User: I'd like to understand what improves a small designed binder against one particular target. What are we starting from?

Reply: The target is a putative molybdenum carrier from bacteria, and the binder is an 86-residue minibinder built from helices. Each chain is numbered from its own first residue.
Target sequence: MTKILKIVSGGQMGVDRAALDFAISRGIEHGGWVPKGRKAEDGTIPACYRVTETRTSKYSERTRRNVLDSDGTLIVFDATMSGGTALTYSLAVEREKPVLPINVGETRAEDAAKVICSWIRQNRIRVLNIAGPRESQSPGIYRKCYQVLEKTFNH
Starting binder sequence: MKISEEDKEFKKEFLRAFRKFEKKHPERTEKILKKAEEKGVDPKVLKKFRKGSKKIEAGDLNASEEVFKVIDKDLLKALVESMQEV

Predicted complex (target, then binder):
Amino acid sequence: MTKILKIVSGGQMGVDRAALDFAISRGIEHGGWVPKGRKAEDGTIPACYRVTETRTSKYSERTRRNVLDSDGTLIVFDATMSGGTALTYSLAVEREKPVLPINVGETRAEDAAKVICSWIRQNRIRVLNIAGPRESQSPGIYRKCYQVLEKTFNH
Amino acid sequence: MKISEEDKEFKKEFLRAFRKFEKKHPERTEKILKKAEEKGVDPKVLKKFRKGSKKIEAGDLNASEEVFKVIDKDLLKALVESMQEV
């Protein structure tokens, strides 16, 4: 049985936002670190998201805090590796935190869900950080991420 | 070619994380770089990347522009994949 206590993300359009919206839809606690000013590509992150601002407006600071303040990081991406996504991976590895990259362009949602469920169980993840590209960097990634999460947590 | 401030920020922090990892795990770092070369990364690119990470750690902002051009999507993918395999 896949059970987590909290989903966190950086609040950005795309994977980050899909993670928060999914958590809200399922009554899962949500949170995460976001840049000072609640900064995102679409402007100010809406107040309905219960997120915490870092001290600076740097995206990298909130990325680091979310990796450090979670039990593990799930990276959802489609084909290519952006700088922000690569940073997330490198920080998790450098800090010896569990990290799982899932390429949803090459993996069926059902198969991804099985891998994610196993990984969550094996690493005893309770606070899950979810990261990946912006919608503008990977059109359709919001929906693909949401679908994977639905399969994972209804499994 | 102009590199956005956001892109520079991410690349700078990637270099810092890689440098911290290299200090902690020098043997694993050599295996990672060798695997990246086997995946087709030009050894000259890897050399510039390593020099750049040391210079960024030392606070040399002038070295940043040359290194940021080297850190593209292909290098990032190769490095991440190599880190997963080691």

User: Where do the two meet?

Reply: Binder helices 1 and 5 lie against the target. From helix 1, Glu6, Glu9, Phe10 and Glu13 face target residues Lys58, Tyr59, Ser60, Gly83, Gly84 and Leu87, with Glu6 also forming a salt bridge to target Arg134. Further along, Phe14, Ala17, Lys20, Phe21 and Lys24 run past target Ala86, Ser90, Val93 and Glu94. From helix 5, Leu76, Val80, Met83 and Gln84 cover target Met81, Ala86, Tyr89, Val93 and Pro101. All of this, structures and binding effects alike, is calculated, and only experiments could confirm it.

User: Round one is D7E, on helix 1. Should I expect it to leave binding to the target intact, or change it?

Reply: Change it, for the better, according to the prediction. Asp7 has no steady contact with the target, while Glu7 lightly touches target Gly83. Glu keeps the negative charge on a longer side chain, which may explain the new touch. Elsewhere, binder Lys77 gains a salt bridge with target Glu106. Glu7 is carried forward into the parent.

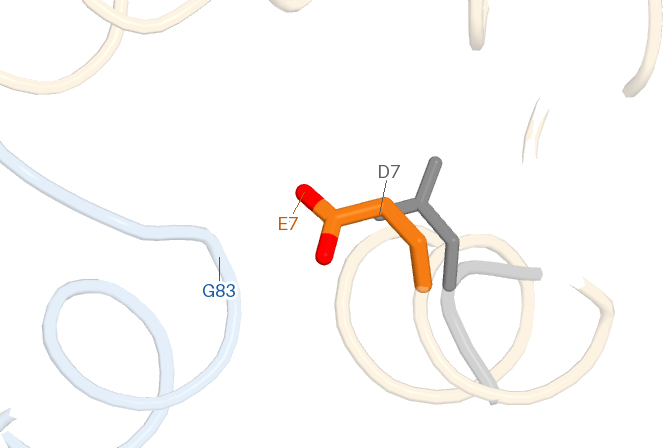
Close-up of D7E, with the old side chain in gray, the new one in orange and target Gly83 in blue. Dashes in these pictures mark polar contacts in a single prediction; only those that persist from model to model count as bonds in the text.

User: Next is K20H, further along helix 1. After it, does the binder bind the target more or less avidly?

Reply: Less avidly, by the prediction. Lys20 lies against target Glu94, and His20 stays there and even adds a hydrogen bond, so the contacts don't account for the loss. One possible reason is charge: lysine is reliably positive, whereas histidine is often neutral, which suits an acidic partner less well. The parent keeps Lys20.

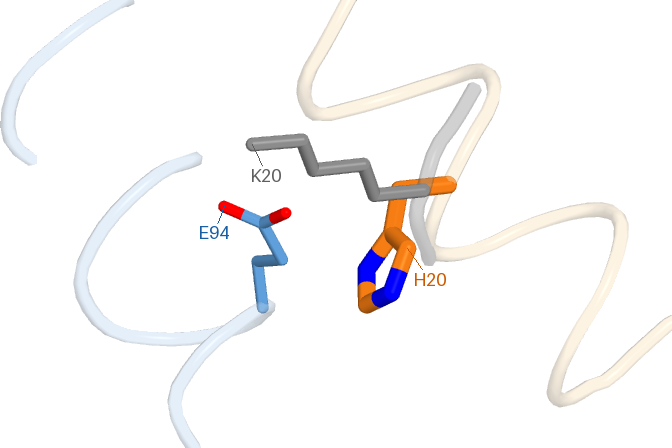
Close-up of K20H beside target Glu94.

User: I would like to ask, if you don't mind, whether E9D is bad news for the binding of the binder.

Reply: No, it's predicted to be good news. Glu9 sits against target Lys58 and Ser60 and hydrogen-bonds to Ser60, including its backbone. Asp9 keeps those hydrogen bonds and the contact with Lys58, but gives up its packing against Ser60. The salt bridge from binder Lys77 to target Glu106 also disappears. The shorter acid perhaps fits this polar spot more neatly, though the contact list doesn't show why. Asp9 joins the parent.

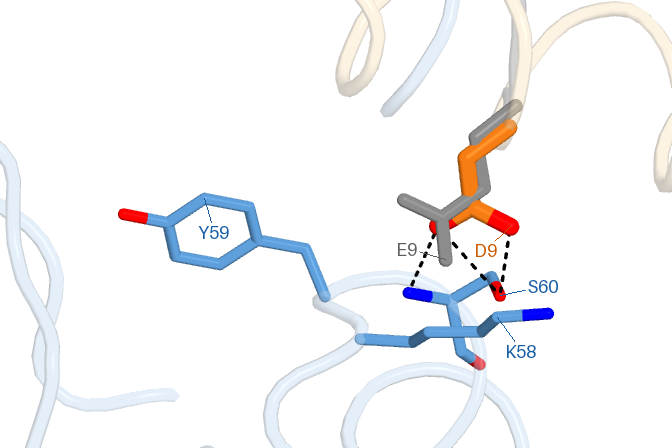
Close-up of E9D near target Lys58, Tyr59 and Ser60.

User: I'm curious about F10L, at the next position along. Does it leave the target bound more firmly than the parent does?

Reply: No, less firmly, in the model's estimate. Phe10 nestles among target Tyr59, Ser60, Gly83, Gly84 and Leu87. Leu10 holds all of these except Leu87. Leucine is smaller and lacks the aromatic ring, so it probably fills the site less completely. Phe10 stays in the parent.

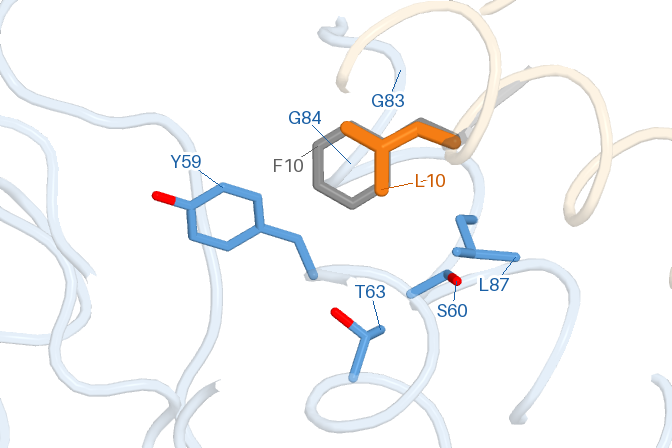
Close-up of F10L among target Tyr59, Ser60, Thr63, Gly83, Gly84 and Leu87.

User: On helix 5, should I expect Q84K to leave binding intact, or change it?

Reply: Leave it about intact, the prediction says. Both Gln84 and Lys84 pack against target Tyr89 and Pro101, and in both cases the binder's own backbone makes a hydrogen bond to Tyr89. Since that bond doesn't come from the side chain, it is unsurprising that it survives the substitution. The parent remains as it was, with Gln84.

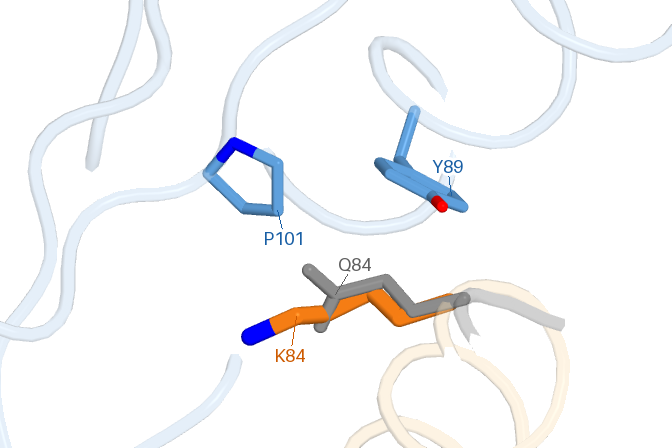
Close-up of Q84K beside target Tyr89 and Pro101.

User: Back to position 9, which is now Asp. After D9Y, does the binder bind the target more or less avidly?

Reply: Far less avidly, as predicted. Asp9 touches target Lys58 and hydrogen-bonds to Ser60. With Tyr9, the model can no longer place the binder on the target with confidence, so there are no new contacts to interpret. A likely reason is that a bulky, uncharged ring replaces a small acid beside a lysine. The parent keeps Asp9.

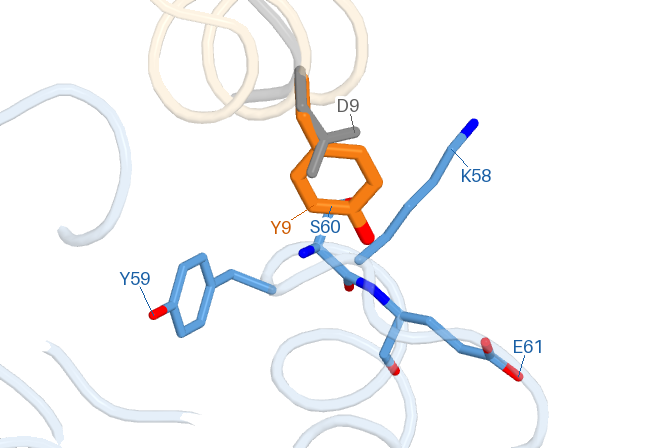
Close-up of D9Y, with the variant laid onto the earlier design's pose, near target Lys58, Tyr59, Ser60 and Glu61.

User: The next round joins two helix 1 substitutions, E6L + E13K. Is the pair bad news for the binding of the binder?

Reply: Yes, very bad news, if the prediction holds. Glu6 packs on target Tyr59 and forms a salt bridge with target Arg134, while Glu13 packs on target Ser60 and Leu87. In the variant, neither new residue has a dependable position at the interface. Leu6 cannot form a salt bridge, which may contribute, but the round doesn't separate the two changes. Both glutamates stay in the parent.

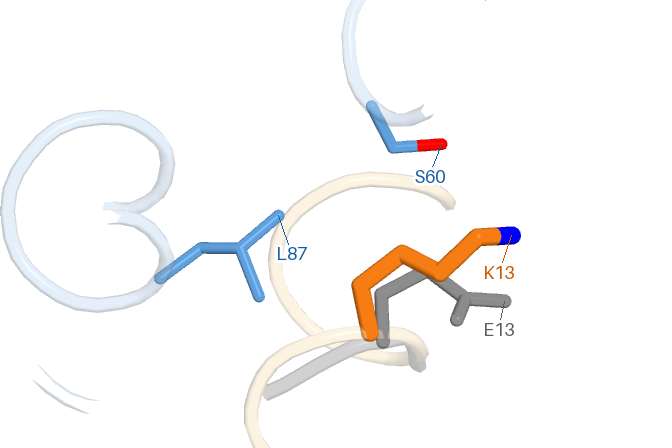
Close-up of the E13K part of the pair, with the variant laid onto the earlier design's pose, near target Ser60 and Leu87.

User: Another pair, this time on helix 5: K73E + M83Y. Does it leave the target bound more firmly than the parent does?

Reply: Yes, more firmly, by the prediction. Lys73 only grazes target Thr80 and Met81, whereas Glu73 settles against Met81. Met83 and Tyr83 both pack on target Tyr89 and Val93; tyrosine may suit that neighborhood because it brings an aromatic ring. Elsewhere, binder His25 gains a hydrogen bond to target Glu96 and Lys77 gains one to the backbone of target Ala79, while Asp9 loses its contact with Lys58 and its bond to the Ser60 backbone. The credit can't be divided between the two substitutions, and both enter the parent.

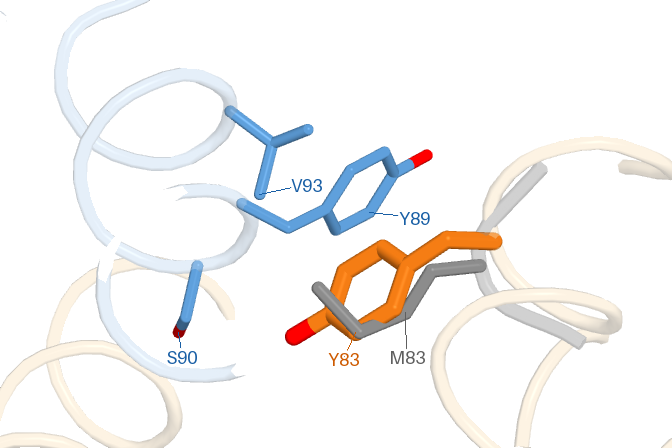
Close-up of the M83Y part of the pair, near target Tyr89, Ser90 and Val93.

User: Then comes Y83L, at that same position. Should I expect it to leave binding intact, or change it?

Reply: Change it, for the worse, in the computed ranking. Tyr83 packs on target Tyr89 and Val93, but Leu83 reaches only Tyr89. Its smaller, non-aromatic side chain probably covers less of the surface. So tyrosine is favored over leucine here, although that doesn't tell us how much it contributed over methionine in the previous round. Tyr83 remains in the parent.

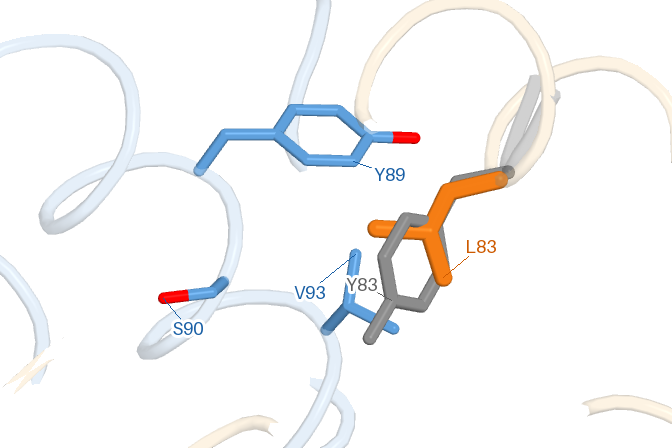
Close-up of Y83L near target Tyr89, Ser90 and Val93.

User: After F14V + H25N, one on helix 1 and the other in a loop, does the binder bind the target more or less avidly?

Reply: Apparently neither; predicted binding is about the same. Phe14 packs on target Ala86 and Ser90, while the smaller Val14 packs on Leu87 instead. His25 hydrogen-bonds to target Glu96, and Asn25 has no steady contact. The two effects might be small or might offset each other; this round can't say. The parent keeps Phe14 and His25.

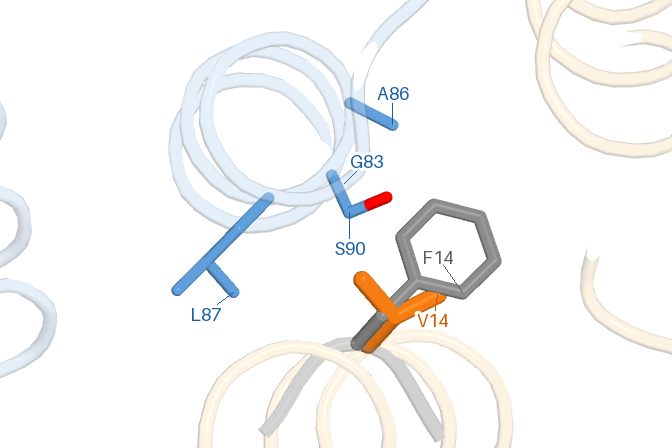
Close-up of the F14V part of the pair, near target Gly83, Ala86, Leu87 and Ser90.

User: Is F21M, near the end of helix 1, bad news for the binding of the binder?

Reply: Yes, it's predicted to be bad news. Phe21 lies against target Val93 and Glu94, and Met21 keeps only Val93. Losing the broad aromatic ring is a plausible reason. Asp9 regains its hydrogen bond to the Ser60 backbone, yet the variant still ranks lower. The parent retains Phe21.

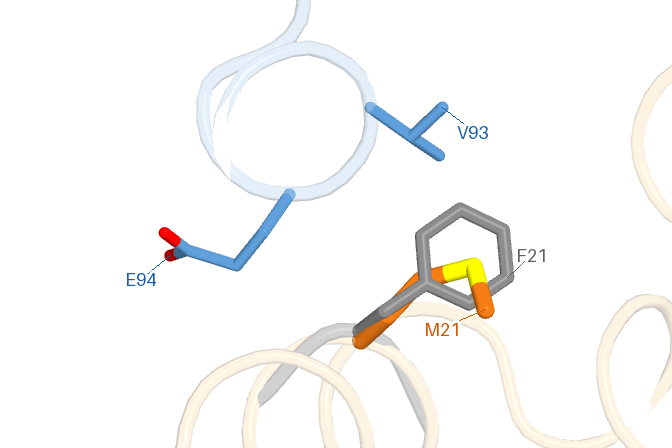
Close-up of F21M near target Val93 and Glu94.

User: And V80K, in the middle of helix 5: does it leave the target bound more firmly than the parent does?

Reply: No, far less firmly, the model suggests. Val80 packs on target Met81 and Tyr89. With Lys80, the binder has no reliable predicted placement. Putting a positive charge where a greasy side chain packed is the probable problem. Val80 stays.

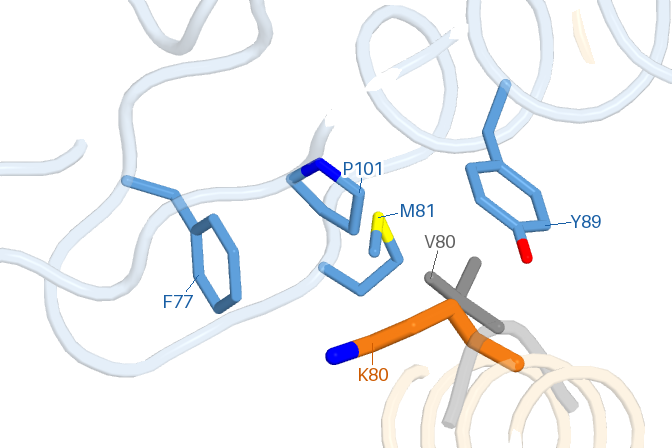
Close-up of V80K near target Phe77, Met81, Tyr89 and Pro101.

User: Position 10 again, with F10Y. Should I expect it to leave binding intact, or change it?

Reply: Leave it about intact, as computed. Tyr10 keeps the contacts with target Tyr59, Gly83, Gly84 and Leu87, losing only Ser60. Asp9 regains both its contact with Lys58 and its bond to the Ser60 backbone, while His25 loses its bond to Glu96. Tyrosine preserves the aromatic ring, which may be why it is tolerated. The parent still carries Phe10.

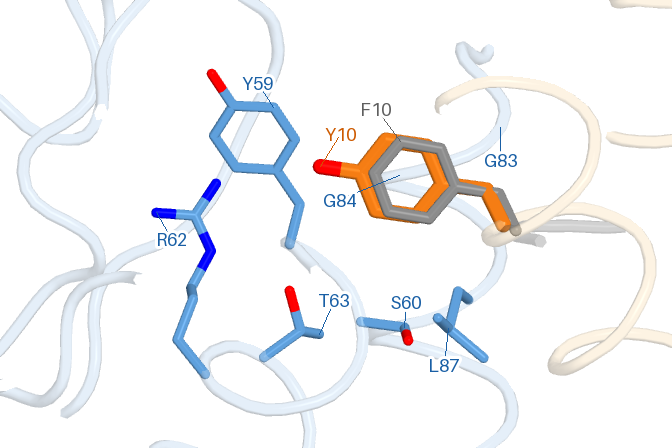
Close-up of F10Y among target Tyr59, Ser60, Arg62, Thr63, Gly83, Gly84 and Leu87.

User: After F10M, does the binder bind the target more or less avidly?

Reply: Neither, it seems; the prediction is about level. Met10 touches target Tyr59, Ser60 and Gly84 but drops Gly83 and Leu87. That is fewer contacts than Leu10 kept, so contacts alone don't explain why methionine holds level and leucine did not. Methionine's longer side chain may help. An aromatic ring is evidently not essential here, and Phe10 stays in the parent.

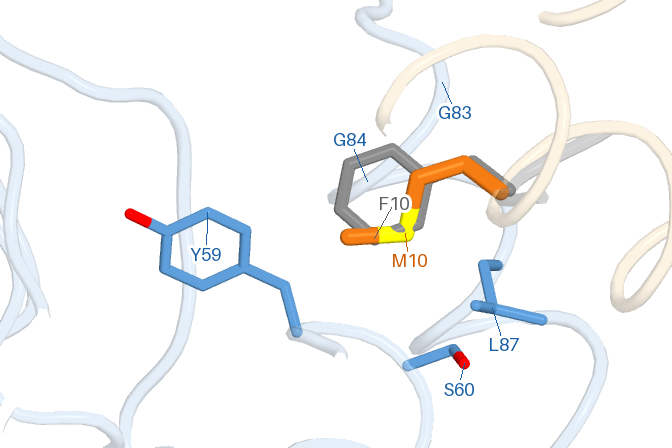
Close-up of F10M among target Tyr59, Ser60, Gly83, Gly84 and Leu87.

User: Is A17V, in the middle of helix 1, bad news for the binding of the binder?

Reply: No, good news, by the prediction. Ala17 packs on target Ser90 and Leu91; Val17 keeps both and adds Glu94. The slightly larger hydrophobic side chain probably fills more of the space. Asp9 also regains its bond to the Ser60 backbone, while His25 loses its bond to Glu96. Val17 is carried forward.

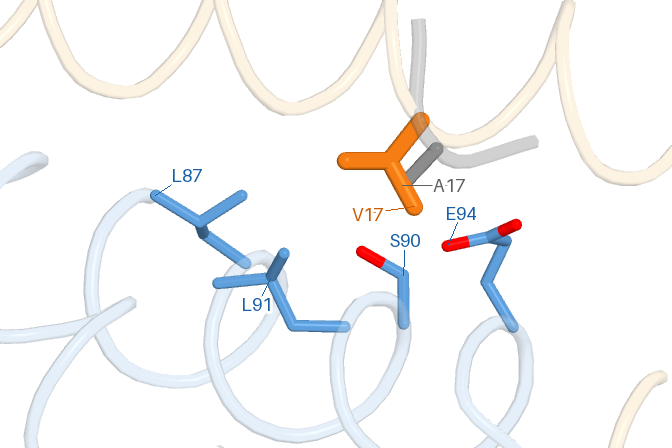
Close-up of A17V near target Leu87, Ser90, Leu91 and Glu94.

User: What about A63L, on helix 4? Does it leave the target bound more firmly than the parent does?

Reply: No, about as firmly, the model indicates. Neither Ala63 nor Leu63 has a steady contact with the target, which fits the lack of effect. The parent keeps Ala63.

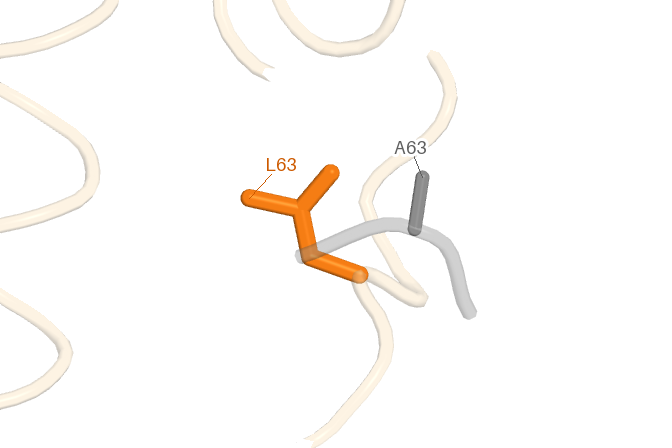
Close-up of A63L, with no target residue close enough to be drawn.

User: Should I expect E13I, on helix 1, to leave binding intact, or change it?

Reply: Change it, for the worse, as predicted. Glu13 packs on target Ser60 and Leu87, and Ile13 keeps only Leu87. Isoleucine can't offer polar Ser60 a hydrogen-bonding partner, a possible drawback. Other contacts shift too: Lys24 gains a salt bridge with target Glu96 and Glu73 a hydrogen bond to Thr80, while Asp9 loses its Ser60 backbone bond, Val17 loses Leu91 and Phe21 loses Glu94. Glu13 stays in the parent.

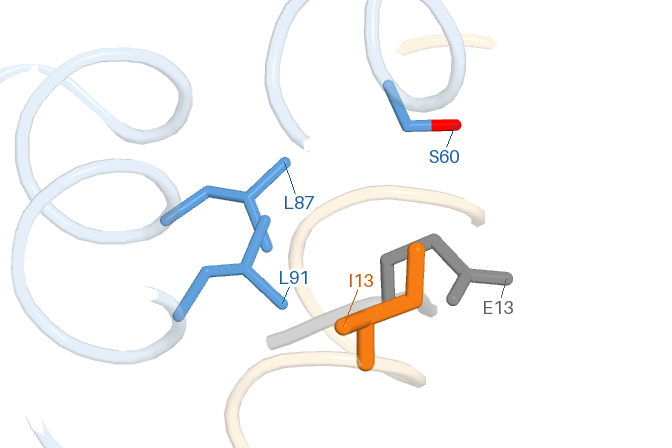
Close-up of E13I near target Ser60, Leu87 and Leu91.

User: After K34E, on helix 2, does the binder bind the target more or less avidly?

Reply: Neither, apparently; predicted binding is about unchanged. Lys34 and Glu34 both lack a steady contact with the target, so even a reversal of charge has little to act on directly. The parent keeps Lys34.

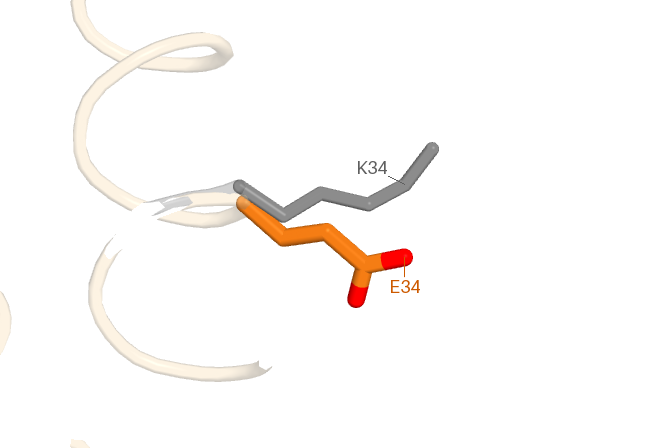
Close-up of K34E, with no target residue close enough to be drawn.

User: So which design stands as the best?

Reply: The one that emerged from the A17V round. It carries D7E, E9D, A17V, K73E and M83Y, and is predicted to bind far better than the starting design.
Best binder sequence: MKISEEEKDFKKEFLRVFRKFEKKHPERTEKILKKAEEKGVDPKVLKKFRKGSKKIEAGDLNASEEVFKVIDEDLLKALVESYQEV

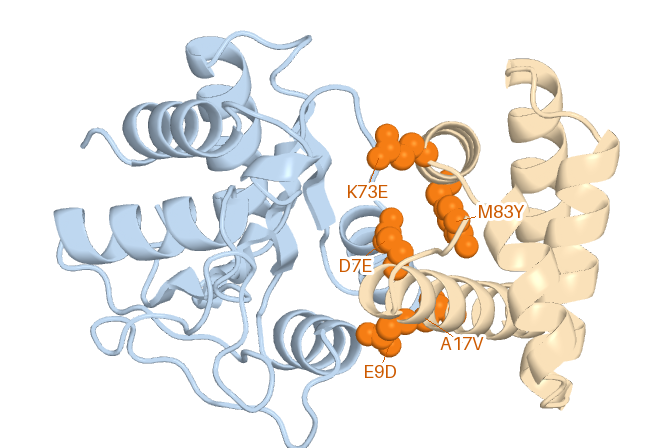
The whole complex, with the target in pale blue, the binder in pale orange and the side chains that differ from the start as orange spheres.

User: What does this target want from a binder, then?

Reply: The predictions favor two helices with a greasy core and well-placed charges. On helix 1, position 10 wants a long hydrophobic or aromatic side chain: Phe, Tyr and Met rank alike, and Leu falls behind. Position 21 favors Phe over Met against target Val93 and Glu94, and position 17 favors Val over Ala. On helix 5, position 80 should stay hydrophobic, since Lys there is heavily penalized, and position 83 favors Tyr over Leu beside target Tyr89 and Val93.

Around target Lys58 and Ser60, a compact acid suits position 9: Asp ranks above Glu, and Tyr does very badly. Glu13 is favored over Ile. Glu6, with its salt bridge to target Arg134, looks worth keeping, but it was only changed together with Glu13. Near target Glu94, Lys20 is preferred to His.

Some points stay open. Glu73 arrived together with Tyr83, so its own value is unknown, and Phe14 was only changed alongside His25. Position 84 accepts Gln or Lys, and the substitutions tried at 34 and 63, away from the target, make little difference. Above all, avoid a lysine in the greasy patch, a bulky ring at position 9, and smaller side chains where Phe10 and Tyr83 pack.